A phenylalanine on one of the target's helices lay amid the site studied here, with leucine, methionine and tyrosine side chains nearby and charged residues around the edge. The target was a BLUF domain-containing protein from Paracoccus, and the binder a 63-residue minibinder. All structures and outcomes below were model predictions, untested by experiment.

Target sequence: MTSDLADIEGLAYYLYRSAARPGLNGEDLQLILSSARRRNQSLGLTGCLHHEDGLFFQWLEGPADGLREVVALLEADERHQDLLVLDQGALQHRRFQDWRMRFSDRDRASLMDWFAGSDSSTVHRGDYVGGVVAFMMSVTV

Starting binder: RPMTQAERRAQIRERLEGRSRSQQFNVMQFAIDRYHAGTGVSRSVLVELAREFGLEELLAELE

Modelled complex:
């Protein structure tokens, strides 16, 4: 059973997938990224946002109060839809030490190719959520 | 010019062929996620690929 953020008082994380709004272009992506970075910095949040083929995948982490506030904003954000929580819970330590939201897209790295990769020595294949996390930890921007 | 469904099928098949069960599961789950986002191949292509590669448990994701 996945832990709900409402029960967490310290450091937490939230991993989700969503669908980008149809017609969203590169300028829209830059606006999304800039607003996310500003908001996350003010709330003490760090993480990674990946965009590929109309899908967003995002890991957010930080103080649970700030995280819950951002999650509510994400659920109301019209720039994406069909938000699905992949995982959430308490953290002992941040996984992203950059105070800016790390960003990747298909031009830098492909999640589909990561899943299909012929060099699958240490990645947990068959665990979709674990695969997404491993991918995000591997992206160097 | 936009890709045909046959071309899209070939792209996904290339990423499934010769892969482990775990890799195939994750590639297909990603392809299904794209379908629900409206940016992937058609439902019928995903059904055909799932059956071809023995991934029928994922058909429930297509409703």
């Amino acid at each position: 059973m996945t832990s709900d953020l409402a029960d967490i008082e310290g450091l937490a994380y939230y991993l989700y997938r969503s669908a980008a709004r149809p017609g969203l272009n590169g300028e829209d992506l830059q606006l999304i990224l800039s607003s996310a970075r500003r908001r996350n910095q003010s709330l003490g949040l760090t993480g990674c946002l990946h965009h590929e083929d109309g899908l967003f995948f995002q890991w957010l982490e930080g103080p649970a109060d700030g995280l819950r506030e951002v999650v509510a904003l994400l659920e109301a954000d019209e720039r994406h839809q069909d938000l699905l929580v992949l995982d959430q819970g308490a953290l002992q330590h941040r996984r992203f030490q950059d105070w800016r939201m790390r960003f990747s897209d298909r031009d830098r790295a492909s999640l589909m190719d990561w899943f299909a990769g012929s060099d699958s020595s240490t990645v947990h294949r068959g665990d979709y959520v674990g695969g997404v996390v491993a991918f995000m930890m591997s992206v160097t921007v | 010019r936009p890709m045909t469904q046959a071309e899209r099928r070939a792209q996904i098949r290339e990423r499934l062929e010769g892969r482990s069960r775990s890799q195939q599961f994750n590639v297909m789950q990603f392809a299904i996620d794209r379908y629900h986002a409206g940016t992937g191949v058609s439902r019928s292509v995903l059904v055909e690929l799932a059956r071809e590669f023995g991934l029928e448990e994922l058909l429930a994701e297509l409703e």

The binder's second helix set Phe30 among the target's Leu55, Phe57, Leu111, Met112 and Phe115, while its first helix reached Met112, Asp113 and Ala116. Each variant was compared with the template, meaning the best design so far.

Taken as a pair, Q11E+N26L was predicted to favor binding, and it became the template. Binder Gln11 had made no steady contact; Glu11 formed a salt bridge with target Arg106 and touched Met112, despite lying near acidic Asp53. Binder Leu26 gave up asparagine's hydrogen bond to the target's Tyr128 backbone but added Val123 to its contacts with Phe115, Gly126 and Tyr128. Either charge pairing or nonpolar burial could have helped.

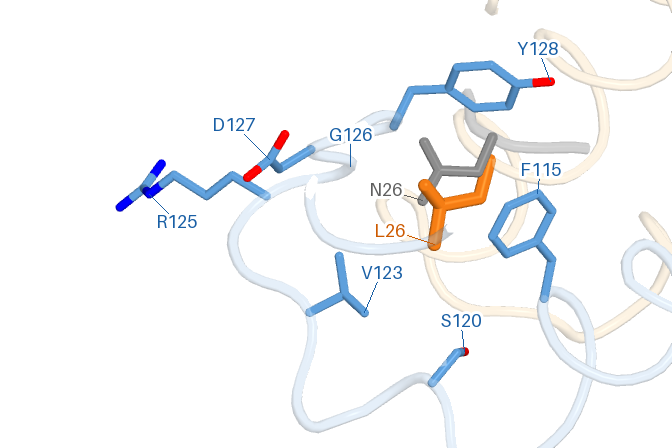
N26L beside target Phe115, Val123, Gly126 and Tyr128, with the old side chain gray, the new one orange and target residues blue. Dashes in these pictures mark polar contacts in a single prediction; the text follows the consensus of the predictions, so the two can differ.

E11Q+L26Q came out probably far looser than the template, by prediction. Binder Gln11 lost the bridge to target Arg106, and Gln26 kept only Phe115 of leucine's partners. Both features just gained had gone together, so their contributions remained entangled.

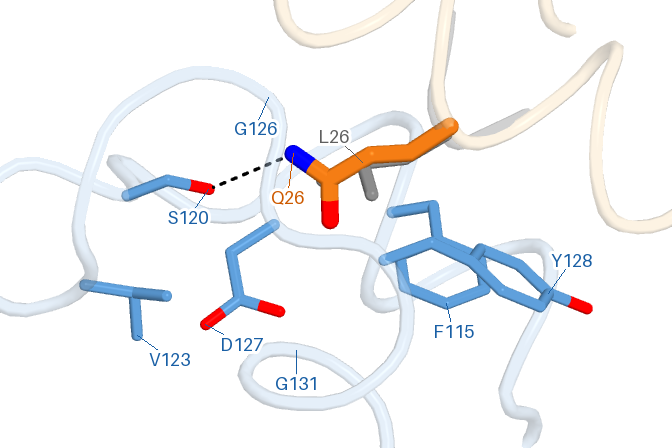
L26Q near target Phe115, Val123, Gly126 and Tyr128.

With S22G+D33I, predicted affinity fell sharply. Binder Gly22 lost serine's hydrogen bond to the target's Gly126 backbone. Binder Ile33 still lay against target Arg17 and Tyr128, but could not replace aspartate's salt bridge to the former or hydrogen bond to the latter. Mere contact was apparently a poor substitute for polar pairing.

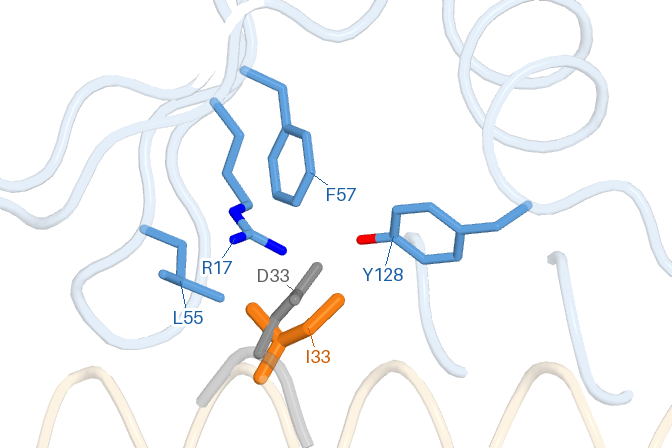
D33I with target Arg17, Leu55, Phe57 and Tyr128.

Together, S22I+R34E appeared strongly to disfavor binding in the model, which found no reliable placement for the binder. Isoleucine removed the hydroxyl at binder position 22, and glutamate reversed the charge that Arg34 had paired with target Asp53. Repulsion was plausible, though there were no new contacts to inspect.

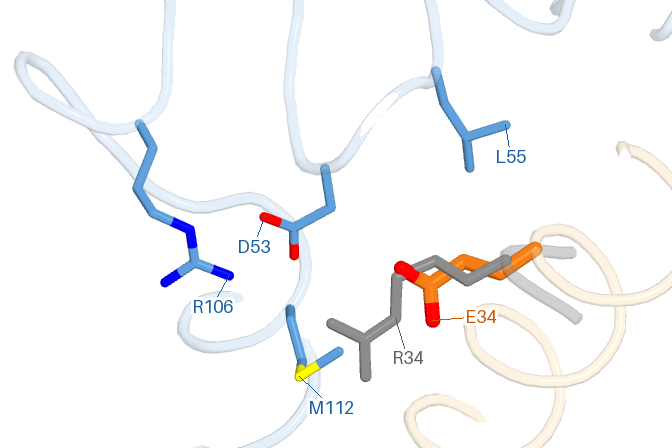
R34E near target Asp53, Leu55 and Arg106.

I12Y+R19K was computed to be probably looser than the template. Binder Tyr12 pressed on target Met112, which isoleucine had only grazed. Binder Lys19 kept arginine's hydrogen bond to the target's Ala116 backbone but lost the packing there. Binder Ser22 and Leu26 also lost hold of target Gly126, perhaps outweighing the added aromatic contact.

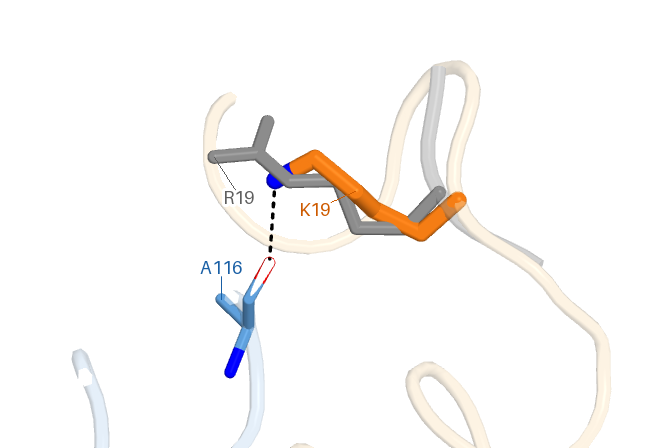
R19K beside target Ala116.

With I12W+T39Y, modelled affinity dropped steeply. Binder Trp12 reached target Met112, but neighboring Glu11 lost both that contact and its bridge to Arg106, suggesting crowding by the large ring. Binder Tyr39 traded threonine's hydrogen bond to the target's Asp53 backbone for packing on Gly54.

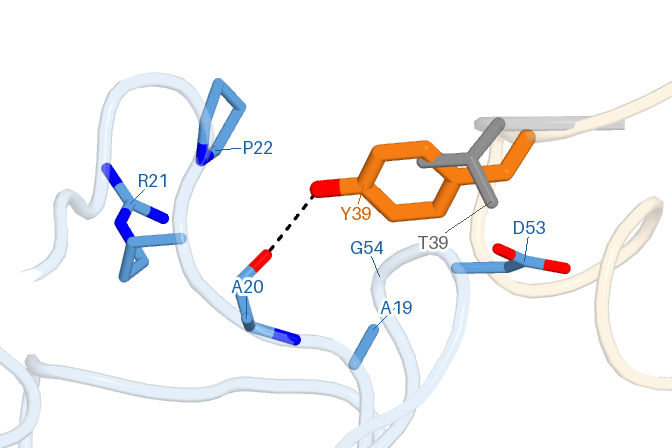
T39Y near target Ala19, Asp53 and Gly54.

In combination, E11R+R34Y was predicted to disfavor binding heavily. Binder Arg11 found a salt bridge with target Glu52, but now placed a positive charge against Arg106. Binder Tyr34 offered target Asp53 a hydrogen bond in place of a salt bridge. The new pairings seemed to suit this mixed-charge edge less well than the old.

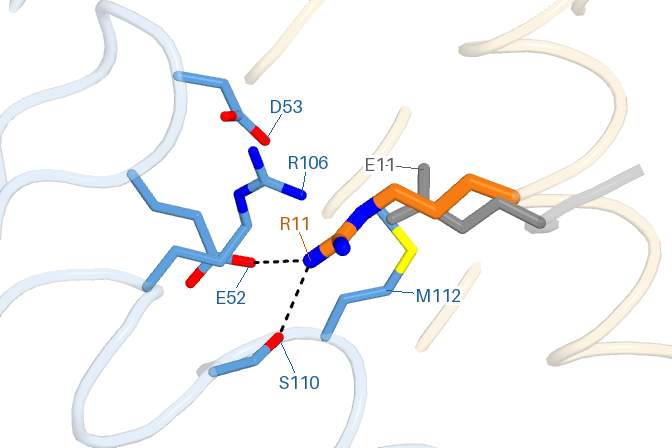
E11R with target Glu52, Asp53, Arg106 and Met112.

Q23E+L26R was probably much looser than the template, according to the prediction. Binder Gln23 had hydrogen-bonded to the target's backbone at Ala116 and Gly117; glutamate, which cannot donate such bonds, only brushed that stretch. Binder Arg26 kept target Phe115 and Tyr128 but lost Val123 and Gly126, bringing charge to a largely nonpolar patch.

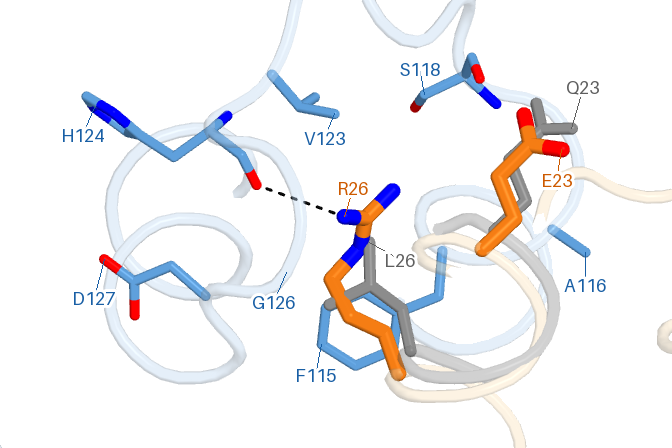
L26R and Q23E near target Phe115, Ala116, Val123 and Gly126.

With E11Y+F30K, predicted affinity fell a long way, and no dependable complex emerged. Tyrosine removed the binder's acidic partner for target Arg106. Lysine replaced the ring nestled among the target's hydrophobic side chains, where burying a charge would likely be costly.

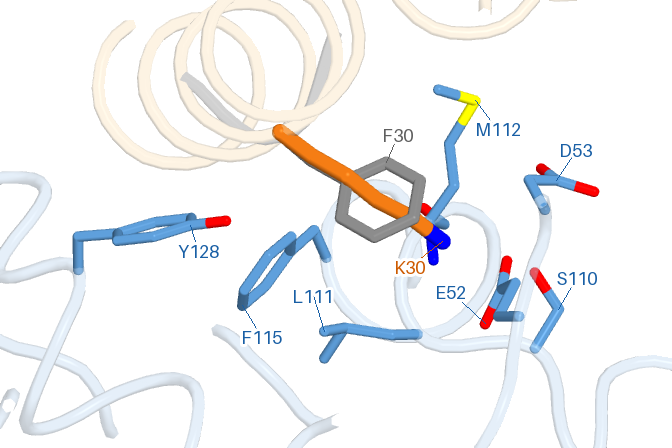
F30K, with the variant laid onto the earlier design's pose, near target Glu52, Leu111, Met112 and Phe115.

Taken together, L26S+V27I appeared in the model to disfavor binding. Binder Ile27 met the same target residues as valine, Phe115 and Ala116, whereas the small, polar Ser26 retained only Phe115. Lost coverage of target Val123, Gly126 and Tyr128 was the likelier cause.

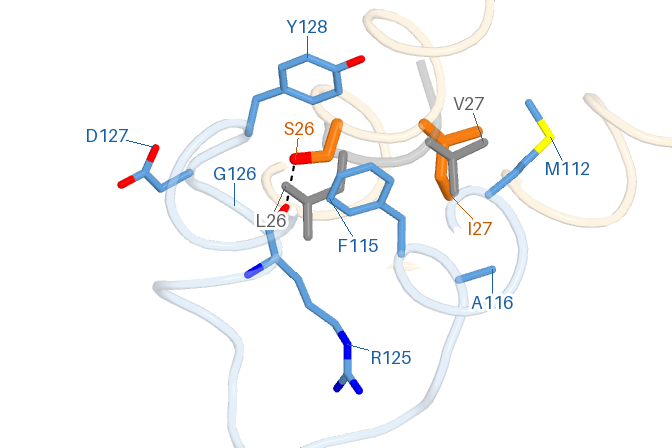
L26S and V27I near target Phe115, Ala116, Gly126 and Tyr128.

R19K+T39G was predicted to be probably tighter than the template, and replaced it for the variants that followed. Binder Lys19 rested on target Ala116 without the backbone hydrogen bond, and Gly39 gave up threonine's bond to target Asp53. Binder Ser22 shifted its hydrogen bond from target Gly126 to His124. These contacts did not explain the gain. Glycine may have eased the loop's geometry, but neither swap was tested alone, and R19K had also appeared in a losing pair.

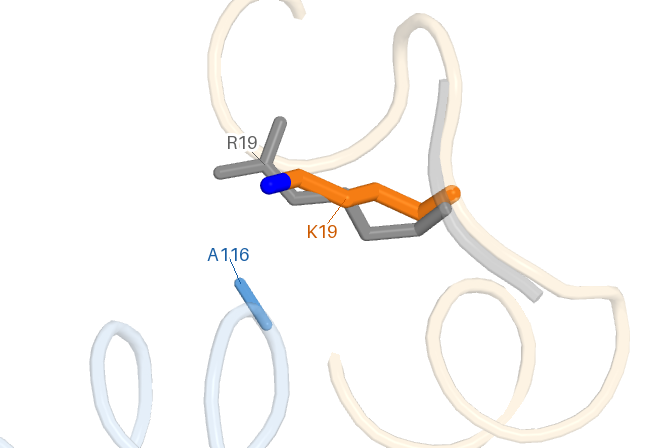
R19K next to target Ala116.

With S22P+V27S, computed affinity fell markedly, leaving no trustworthy pose. Proline removed the binder hydroxyl available to the target's His124 backbone and constrained the helix. Serine withdrew binder Val27's nonpolar surface from target Phe115 and Ala116. Either could have unsettled the interface.

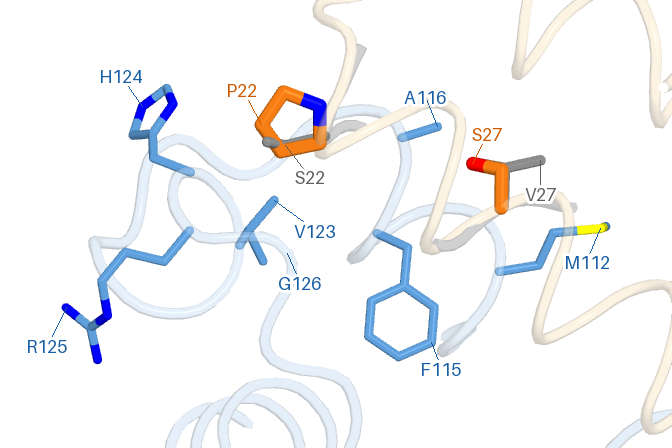
S22P and V27S near target Phe115, Ala116 and His124.

As a pair, V27M+F30Y was predicted to disfavor binding strongly. Binder Met27 added target Met112 to its contacts, and Tyr30 kept phenylalanine's partners while hydrogen-bonding to target Glu52 and Asp53. Yet binder Glu11 lost its bridge to target Arg106, and Arg15 left Met112. The extra bulk may have displaced the first helix.

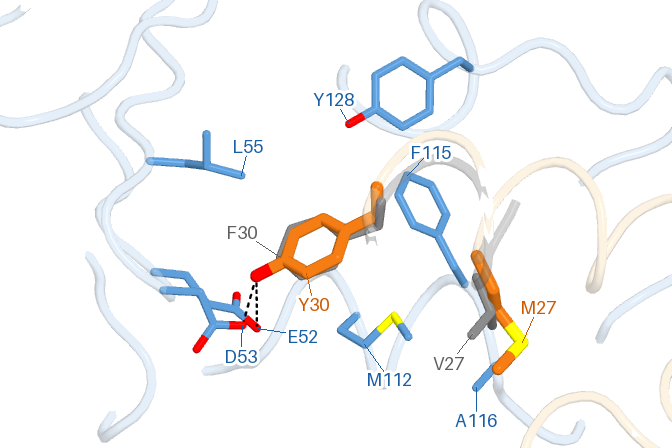
F30Y and V27M with target Glu52, Asp53, Met112 and Phe115.

V27T+F30Y was modelled as probably looser than the template. Binder Tyr30 made the same hydrogen bonds, while Thr27 only skimmed target Met112, Phe115 and Ala116. Beside tyrosine, threonine thus cost less than methionine, and Glu11 kept its salt bridge. The shared hydroxyl may not have repaid the cost of stripping water from the target's acids.

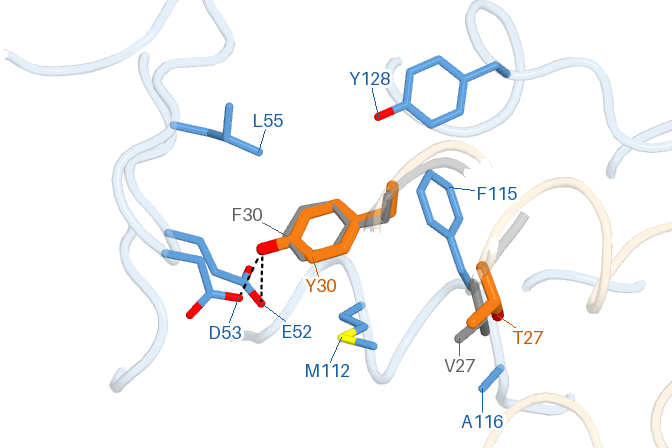
F30Y and V27T with target Glu52, Asp53, Phe115 and Ala116.

With E11A+R15A, predicted affinity declined severely. The binder's first helix lost its salt bridges from Glu11 to target Arg106 and from Arg15 to target Asp113, keeping only some contact with Met112. Like-charge encounters vanished too, but that relief apparently did not compensate.

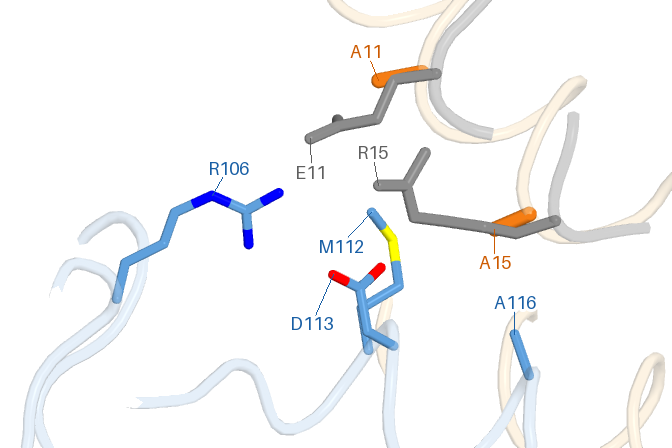
R15A and E11A near target Arg106, Met112, Asp113 and Ala116.

Jointly, Q23V+L26S appeared to disfavor binding greatly in the prediction. Binder Val23 touched target Ala116 but lacked glutamine's hydrogen bond to its backbone, and Ser26 again reached only Phe115. The fall exceeded that of L26S+V27I, hinting that Gln23 mattered, though the templates differed.

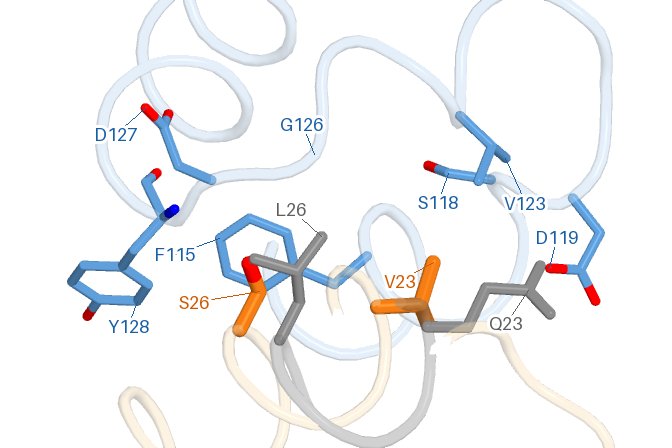
L26S and Q23V near target Phe115, Ser118, Val123 and Tyr128.

L26E+F30L was computed to be probably far looser than the template. Binder Glu26 gained a hydrogen bond to target Ser120 but abandoned Val123, Gly126 and Tyr128. Binder Leu30 stayed in the hydrophobic cluster without reaching target Glu52 or Leu55, suggesting that it underfilled the space.

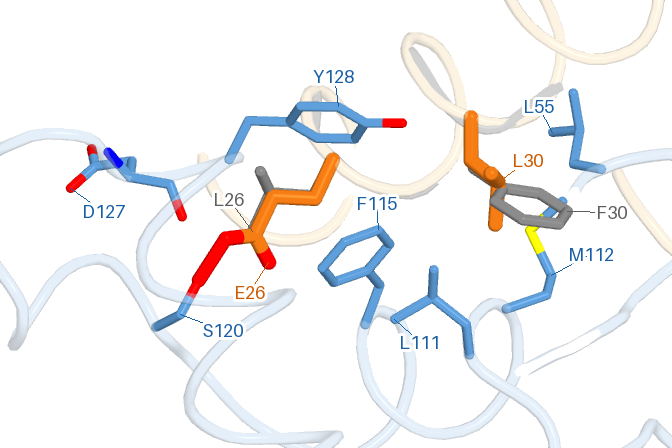
F30L and L26E with target Leu55, Leu111, Phe115 and Ser120.

The best design overall carried Q11E+R19K+N26L+T39G and was predicted to bind better than the start, with a confidently modelled interface.

Final binder: RPMTQAERRAEIRERLEGKSRSQQFLVMQFAIDRYHAGGGVSRSVLVELAREFGLEELLAELE

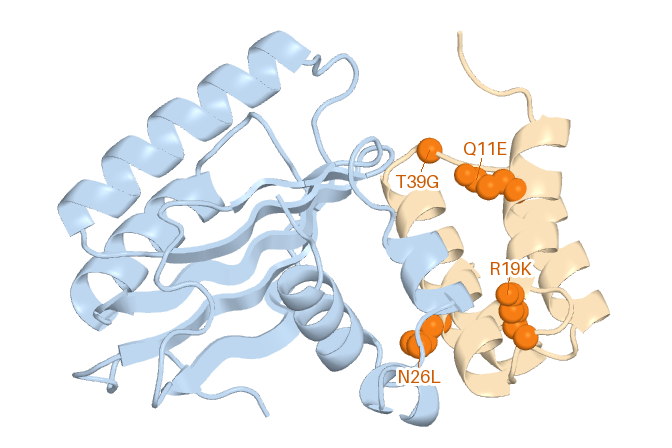
The whole final complex, with the target pale blue, the binder pale orange and side chains that differ from the start as orange spheres.

Because swaps came in pairs, each preference was an inference. The predictions favored a nonpolar center built around target Phe115: phenylalanine at binder position 30, leucine at 26 extending toward target Val123 and Tyr128, and a compact hydrophobic residue such as valine at 27. Around it they favored matched charges, with binder Glu11 facing target Arg106, Arg15 facing Asp113, Asp33 facing Arg17, and Arg34 facing Asp53. Hydrogen-bond donors at binder positions 22 and 23 suited the target's exposed backbone, and lysine at 19 with glycine at 39 was favored as a combination. The changes to avoid, on these predictions, were polar or charged replacements for the binder's central hydrophobic residues, large rings at position 12, and swaps that sacrificed a salt bridge, even when they added contacts elsewhere.